The site on this FeoA-like domain-containing ferrous iron transporter protein from Candidatus Izimaplasma posed a problem of mixed chemistry. Leucine, isoleucine, methionine and phenylalanine side chains lay across its strands and helices, interspersed with arginines and acidic residues. A binder had to cover the nonpolar surface while leaving those charges with either a partner or access to water. The binder here was a nanobody, altered by one or two replacements at a time, and each variant was compared with the baseline, the best design up to that point. All structures were computer models, and the effects on binding were predicted by evaluating their interfaces, with nothing measured.

Target sequence: MNITDLNKFDKAVIVAFNGIGKEFRSRLMDMGIYENAHVVLLNKLSFGSLYLIEVDDIEICMRKADAIKIEVQK

Starting nanobody: QVQLQESGGGLVQAGDSLRLSCTTSGSTFDIDVMGWFRQAPGEEREFGASIIVNEYAKYADSVKGRFTISRDNAKNTVYLQMNSLKAEDTAVYYCAAGTSLDPEDQNFYDYWGQGTQVTVSS

Folding the sequences together gives this model.
Amino acid sequence: MNITDLNKFDKAVIVAFNGIGKEFRSRLMDMGIYENAHVVLLNKLSFGSLYLIEVDDIEICMRKADAIKIEVQK
Amino acid sequence: QVQLQESGGGLVQAGDSLRLSCTTSGSTFDIDVMGWFRQAPGEEREFGASIIVNEYAKYADSVKGRFTISRDNAKNTVYLQMNSLKAEDTAVYYCAAGTSLDPEDQNFYDYWGQGTQVTVSS
Repeated sequence: MNITDLNKFDKAVIVAFNGIGKEFRSRLMDMGIYENAHVVLLNKLSFGSLYLIEVDDIEICMRKADAIKIEVQK
Repeated sequence: QVQLQESGGGLVQAGDSLRLSCTTSGSTFDIDVMGWFRQAPGEEREFGASIIVNEYAKYADSVKGRFTISRDNAKNTVYLQMNSLKAEDTAVYYCAAGTSLDPEDQNFYDYWGQGTQVTVSS
């Protein structure tokens, strides 16, 4: 499952990054987002085109196209 | 290319209100987040407020309850309504835009205005 499969306030753990570009992965790593990070889905915005998540008390916004590439496990 | 132009700054007294505006030109379809940052003399630029599309706003603790960010997509304009102003709010206020992953981190904003001065006298 990926971030887009979560419901509001679901908790999950990042297990993989699938088909992600090097630049986007580098930005995520700079923010401390990596495998085994704990995520909470806070909201789905703009008719499901944007996903607001929380990782280690940091709120992060990403587009659906990027959120799909982040594999998670509840 | 996106260009940002701030307006509405000036000199006010403590307790007054002021509304800042930021108008965007160019393509806004690549802009998910708009924000306001501020820099007092001799200090680093700090986060003030951000808004994701026109649905989710976030504020620095120092301005929460006094400042309100809003966005009018039809006018390509974001506003910062500043109420109950304090001398500590004296700063240059910068508008920023991007597809930011972290709406509070200035390093994730791609476009910046030139700034507008707000001075609050006691």

Residues were numbered sequentially along each chain, without an antibody numbering scheme.

The variant L101A+F108S changed two hydrophobic residues in the nanobody's CDR3. L101 had rested against target F24, R27, M31, I60 and M62 and shared a backbone hydrogen bond with target C61, while F108 had covered target R27 and M31. Predicted binding was weaker, and the nanobody could no longer be placed with confidence. Removing so much nonpolar surface probably undermined its hold on the helical side of the site, although the two replacements could not be judged separately.

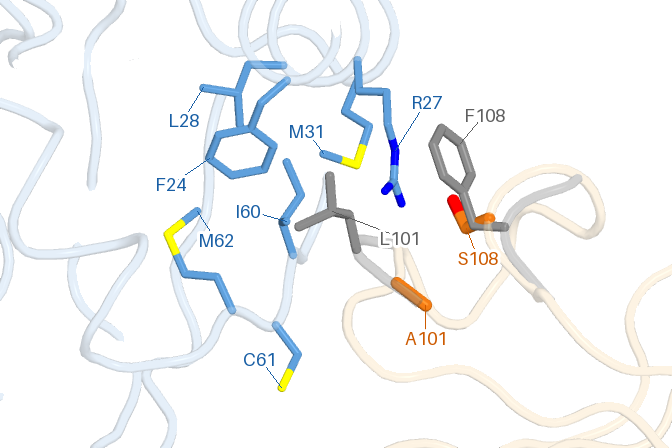
L101A+F108S is shown with old side chains in gray, new ones in orange and target residues, including F24, R27, M31 and C61, in blue. Dashes in these pictures mark polar contacts in a single prediction; the text counts only contacts that most of the models share.

In CDR2, E55D shortened a glutamate that had lain against target L45 and hydrogen-bonded to the backbone of target S46. The replacement was predicted to be harmful. No reliable complex emerged, but since aspartate kept the charge, the likely problem was insufficient reach.

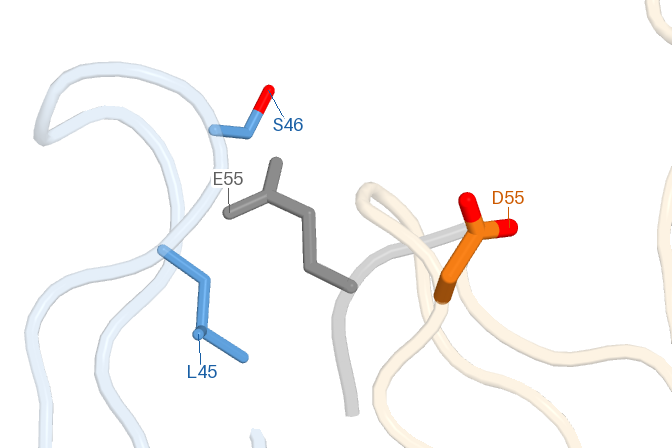
E55D is shown beside target L45 and S46.

E55S+F108Y put a small hydroxyl side chain at that same contact with target L45 and S46, and added a hydroxyl to the CDR3 ring that had covered target R27 and M31. The pair was computed to be unfavorable, and its binding geometry was uncertain. Serine may have been too short, or tyrosine too polar for its surroundings, and either could have accounted for the result.

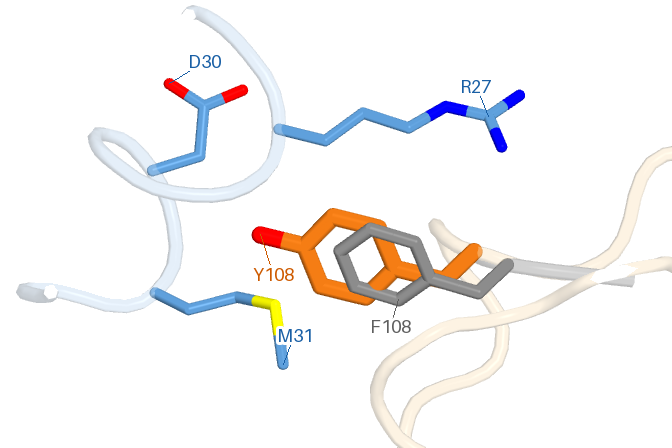
The F108Y replacement is shown with target R27, D30 and M31.

I52M exchanged a branched CDR2 side chain, seated against target L45 and C61, for a longer, more flexible one. It was predicted to be damaging, and the model offered no dependable new contacts. Both residues being nonpolar, the result suggested that this patch selected for shape as well as hydrophobicity.

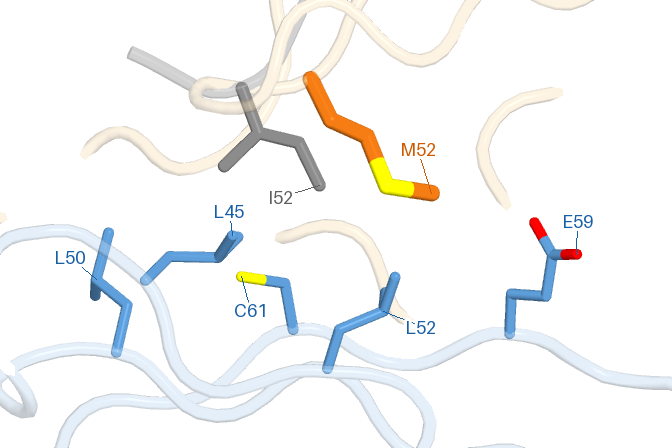
I52M is shown among target L45, L50, L52, E59 and C61.

With E55F, an aromatic ring replaced the CDR2 glutamate that had touched target L45 and bonded to the S46 backbone. Binding was predicted to be weaker, with no well-defined placement on the target. A ring might have suited the leucine, but it could not replace the hydrogen bond. Taken together, the replacements at binder position 55 pointed to a need for both length and a polar tip.

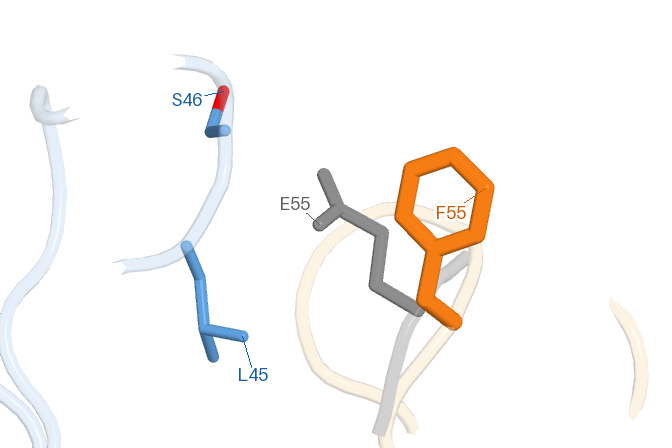
E55F is shown next to target L45 and S46.

K58R kept the positive charge of a CDR2 lysine that had lain along target E59 and formed a salt bridge with it. This was predicted to be harmless, with no clear gain. Arginine preserved the salt bridge but not the close packing, so the charge pair apparently sufficed in this setting. The starting nanobody remained the baseline.

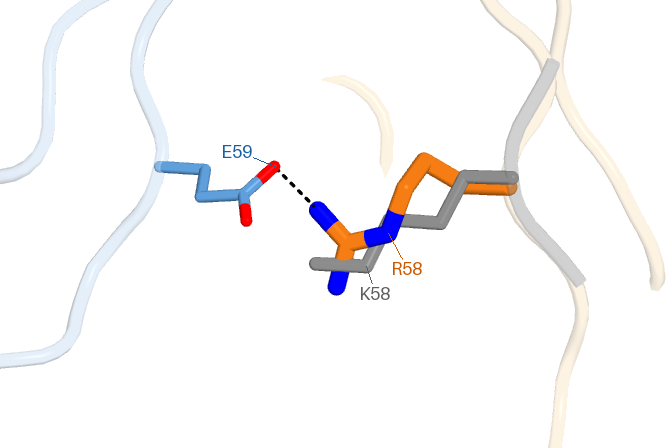
K58R is shown opposite target E59.

In CDR3, D102N neutralized an aspartate that had only grazed target M31, I58 and E59. Predicted binding was stronger, and the variant became the baseline. Asparagine touched the same residues just as lightly, while binder S100 gained contact with target M62 and binder L101 lost its packing against target M31 and I60. These shifts did not clearly explain the gain. Plausibly, a negative charge had been costly so close to two nonpolar side chains and a glutamate.

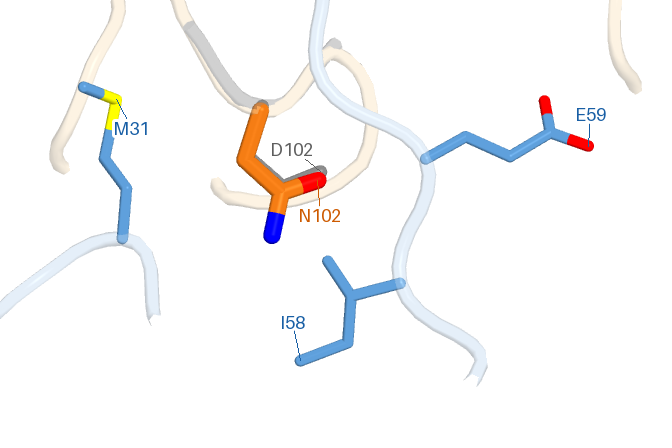
D102N is shown with target M31, I58 and E59.

D30N+P103R altered two peripheral binder residues: D30 in CDR1, which had brushed target R63, and P103 in CDR3, which had brushed target E59. The combination was predicted to be harmful. N30 stayed marginal and R103 formed a salt bridge with target E59, but binder Y56 lost its hydrogen bond to that glutamate, and binder E55 lost its packing against target L45. The arginine may have competed for a partner that CDR2 already used, though its effect was not isolated.

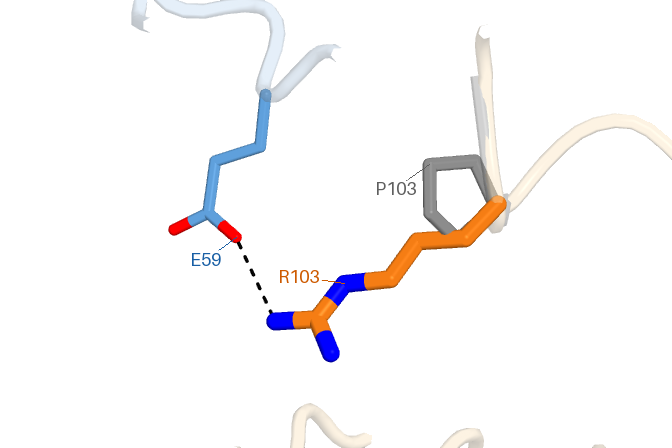
The P103R replacement is shown with target E59.

K58R was then made on the baseline carrying D102N, where the lysine still lay against target E59 in a salt bridge. Here it was computed to be unfavorable. Arginine kept both the packing and the bridge, so the contacts gave no explanation. The contrast with its earlier neutral result suggested that even a conservative replacement could depend on the sequence of a neighboring loop. Lysine was retained.

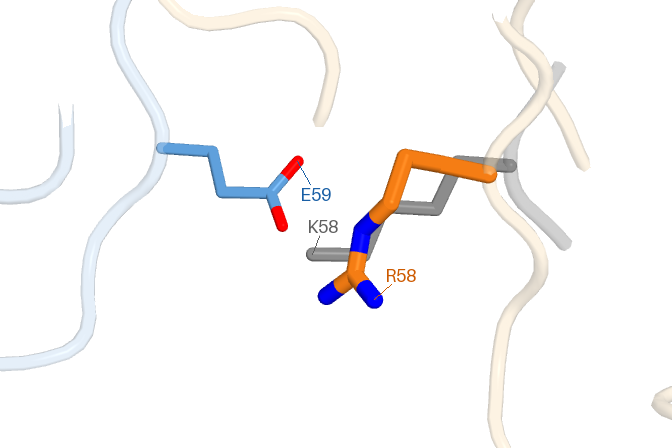
K58R is shown beside target E59.

D30S+S100N combined a change at the CDR1 aspartate on the fringe of target R63 with one at a well-connected CDR3 serine. S100 had touched target M62 and made hydrogen bonds to target D66, to the backbone of target R63 and, through its own backbone, to target R27. The pair was predicted to be advantageous, and both replacements were carried forward. N100 kept these interactions and also reached target F24, while binder T99 gained a backbone hydrogen bond to target R27 and a hydrogen bond to target R63. S30 remained peripheral. A longer polar side chain at position 100 may have filled the site better, but neither replacement was tested alone.

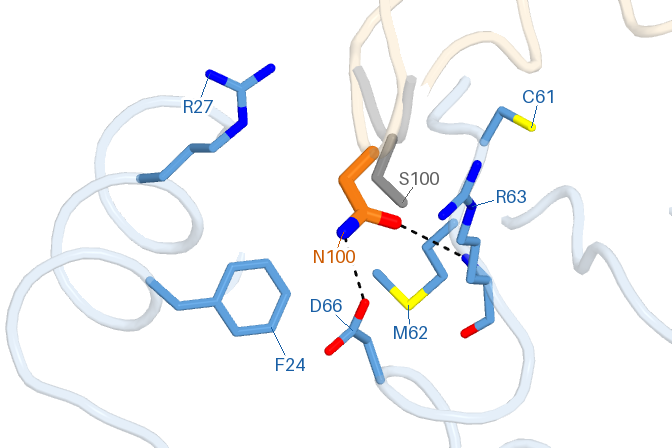
The S100N replacement is shown among target F24, R27, M62, R63 and D66.

L101A, now on its own, trimmed the CDR3 leucine whose only steady interaction in this baseline had been the backbone hydrogen bond with target C61. Predicted binding was far weaker. Alanine kept that bond, but binder T99 lost its hydrogen bond to target R63 and binder N100 lost its backbone bond to target R27. The leucine probably helped seat the loop so that its neighbors could bond, a role that its direct contacts understated.

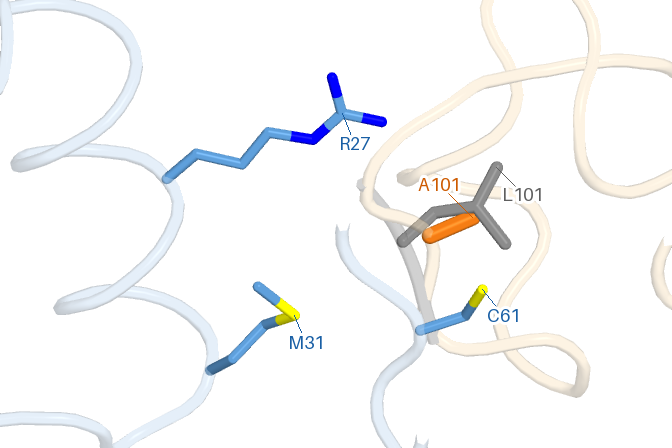
L101A is shown with target R27, M31 and C61.

V53T swapped a methyl group for a hydroxyl on a CDR2 valine that had made only glancing contact with target S46 and L50. It was predicted to be tolerated, and the baseline stayed as it was. Threonine was equally peripheral, although binder K58 settled against target E59. A residue of similar shape at the rim presumably had little to gain or lose.

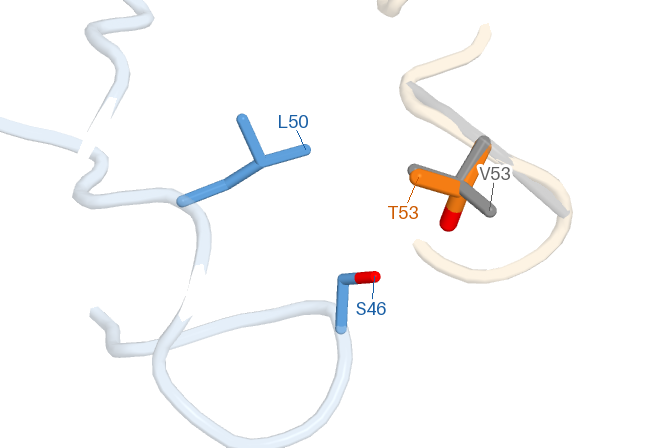
V53T is shown near target S46 and L50.

G98A+F108S changed both flanks of CDR3. G98 had made no lasting contact with the target, whereas F108 had spread over target R27, D30 and M31 and bonded to R27 through its backbone. The variant was predicted to be severely damaging and yielded no trustworthy complex. Loss of the ring was a plausible cause, but alanine might also have blocked a loop conformation available to glycine.

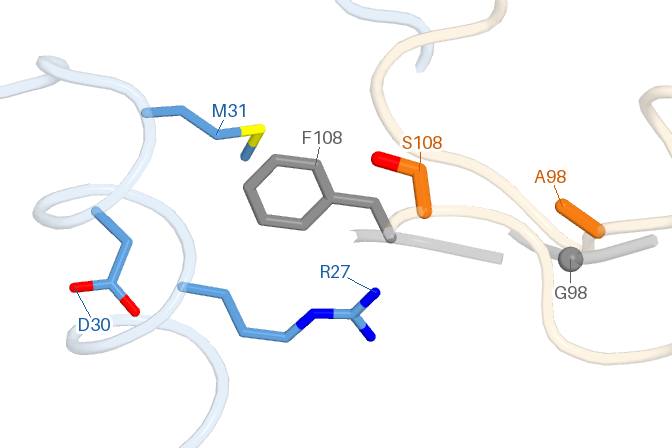
G98A+F108S is shown with target R27, D30 and M31.

Y56W enlarged a CDR2 aromatic residue that had leaned on target L52 and hydrogen-bonded to target E59. Predicted binding was about the same, so tyrosine stayed. Tryptophan covered target N43, L45 and L52 but gave up the hydrogen bond, and the broader packing seemed roughly to offset that loss.

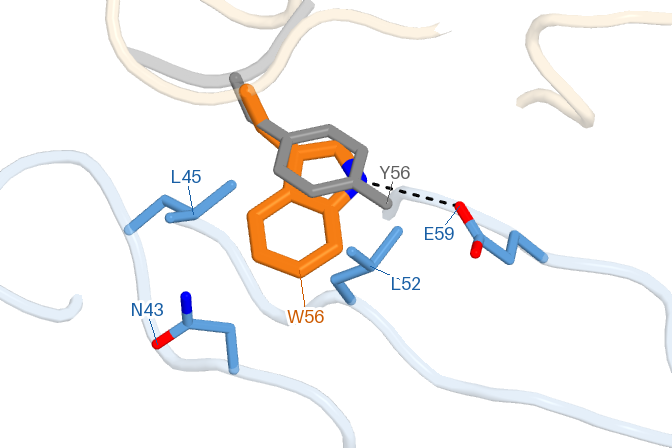
Y56W is shown among target N43, L45, L52 and E59.

P103L replaced the CDR3 proline, which had only skimmed target E59 and C61. The replacement was predicted to be helpful and joined the baseline. L103 lay against target E59 and formed a backbone-to-backbone hydrogen bond with it. Binder K58 also gained packing against that glutamate, as did binder T99 against target R63. Proline has no backbone NH and restricts the chain, so leucine probably let the loop extend its pairing with the target strand.

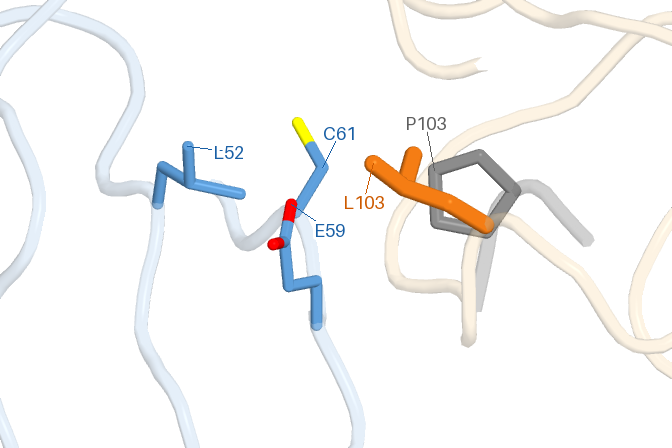
P103L is shown with target L52, E59 and C61.

L103Y put a larger, aromatic side chain in place of that leucine, which had both touched target E59 and paired with its backbone. This was computed to be strongly unfavorable. Tyrosine contacted target L52 and E59 and made a hydrogen bond to E59, but the backbone pairing vanished, along with the packing of binder K58 on target E59 and binder T99 on target R63. The bulky ring likely pushed the loop out of alignment, suggesting that removing proline was useful only when the new side chain fitted.

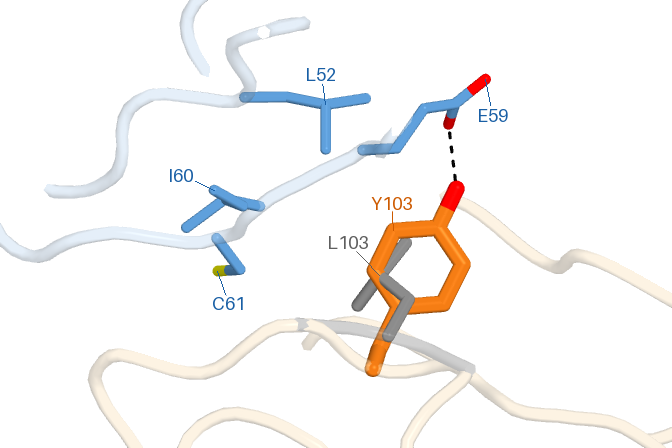
L103Y is shown beside target L52, E59, I60 and C61.

The best design overall was D30S+S100N+D102N+P103L. Its predicted binding was far stronger than that of the starting nanobody, and its interface was modelled with confidence.

Final nanobody: QVQLQESGGGLVQAGDSLRLSCTTSGSTFSIDVMGWFRQAPGEEREFGASIIVNEYAKYADSVKGRFTISRDNAKNTVYLQMNSLKAEDTAVYYCAAGTNLNLEDQNFYDYWGQGTQVTVSS

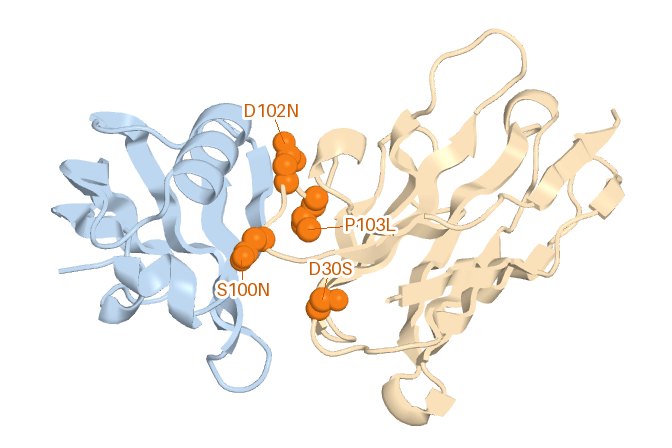
The whole final complex is shown with the target in pale blue, the nanobody in pale orange and the side chains that differ from the start as orange spheres.

The predictions favored a CDR3 that ran along the target strand, with binder positions 101 and 103 pairing backbone to backbone with target C61 and E59. Leucine was the best residue tried at both. Around them, the preferred design had neutral amides: N100 to bond with target R27, R63 and D66 while touching F24, and N102 in place of an acid beside target M31 and I58. Binder F108 covered the helix at target R27, D30 and M31 and appeared worth keeping, although it was never changed alone.

In CDR2, the predictions favored a branched hydrophobic residue at 52 against target L45 and C61, glutamate at 55 to reach the target S46 backbone, an aromatic ring at 56 over target L52, and lysine at 58 to pair with target E59. In CDR1, the F29 backbone and the D32 salt bridge held target R63 in both the starting and final models, but neither was tested. The changes to avoid were shrinking binder L101, giving up the reach or polar tip of E55, trading I52 for methionine, and placing a large side chain at 103 that won a new contact at the expense of existing hydrogen bonds.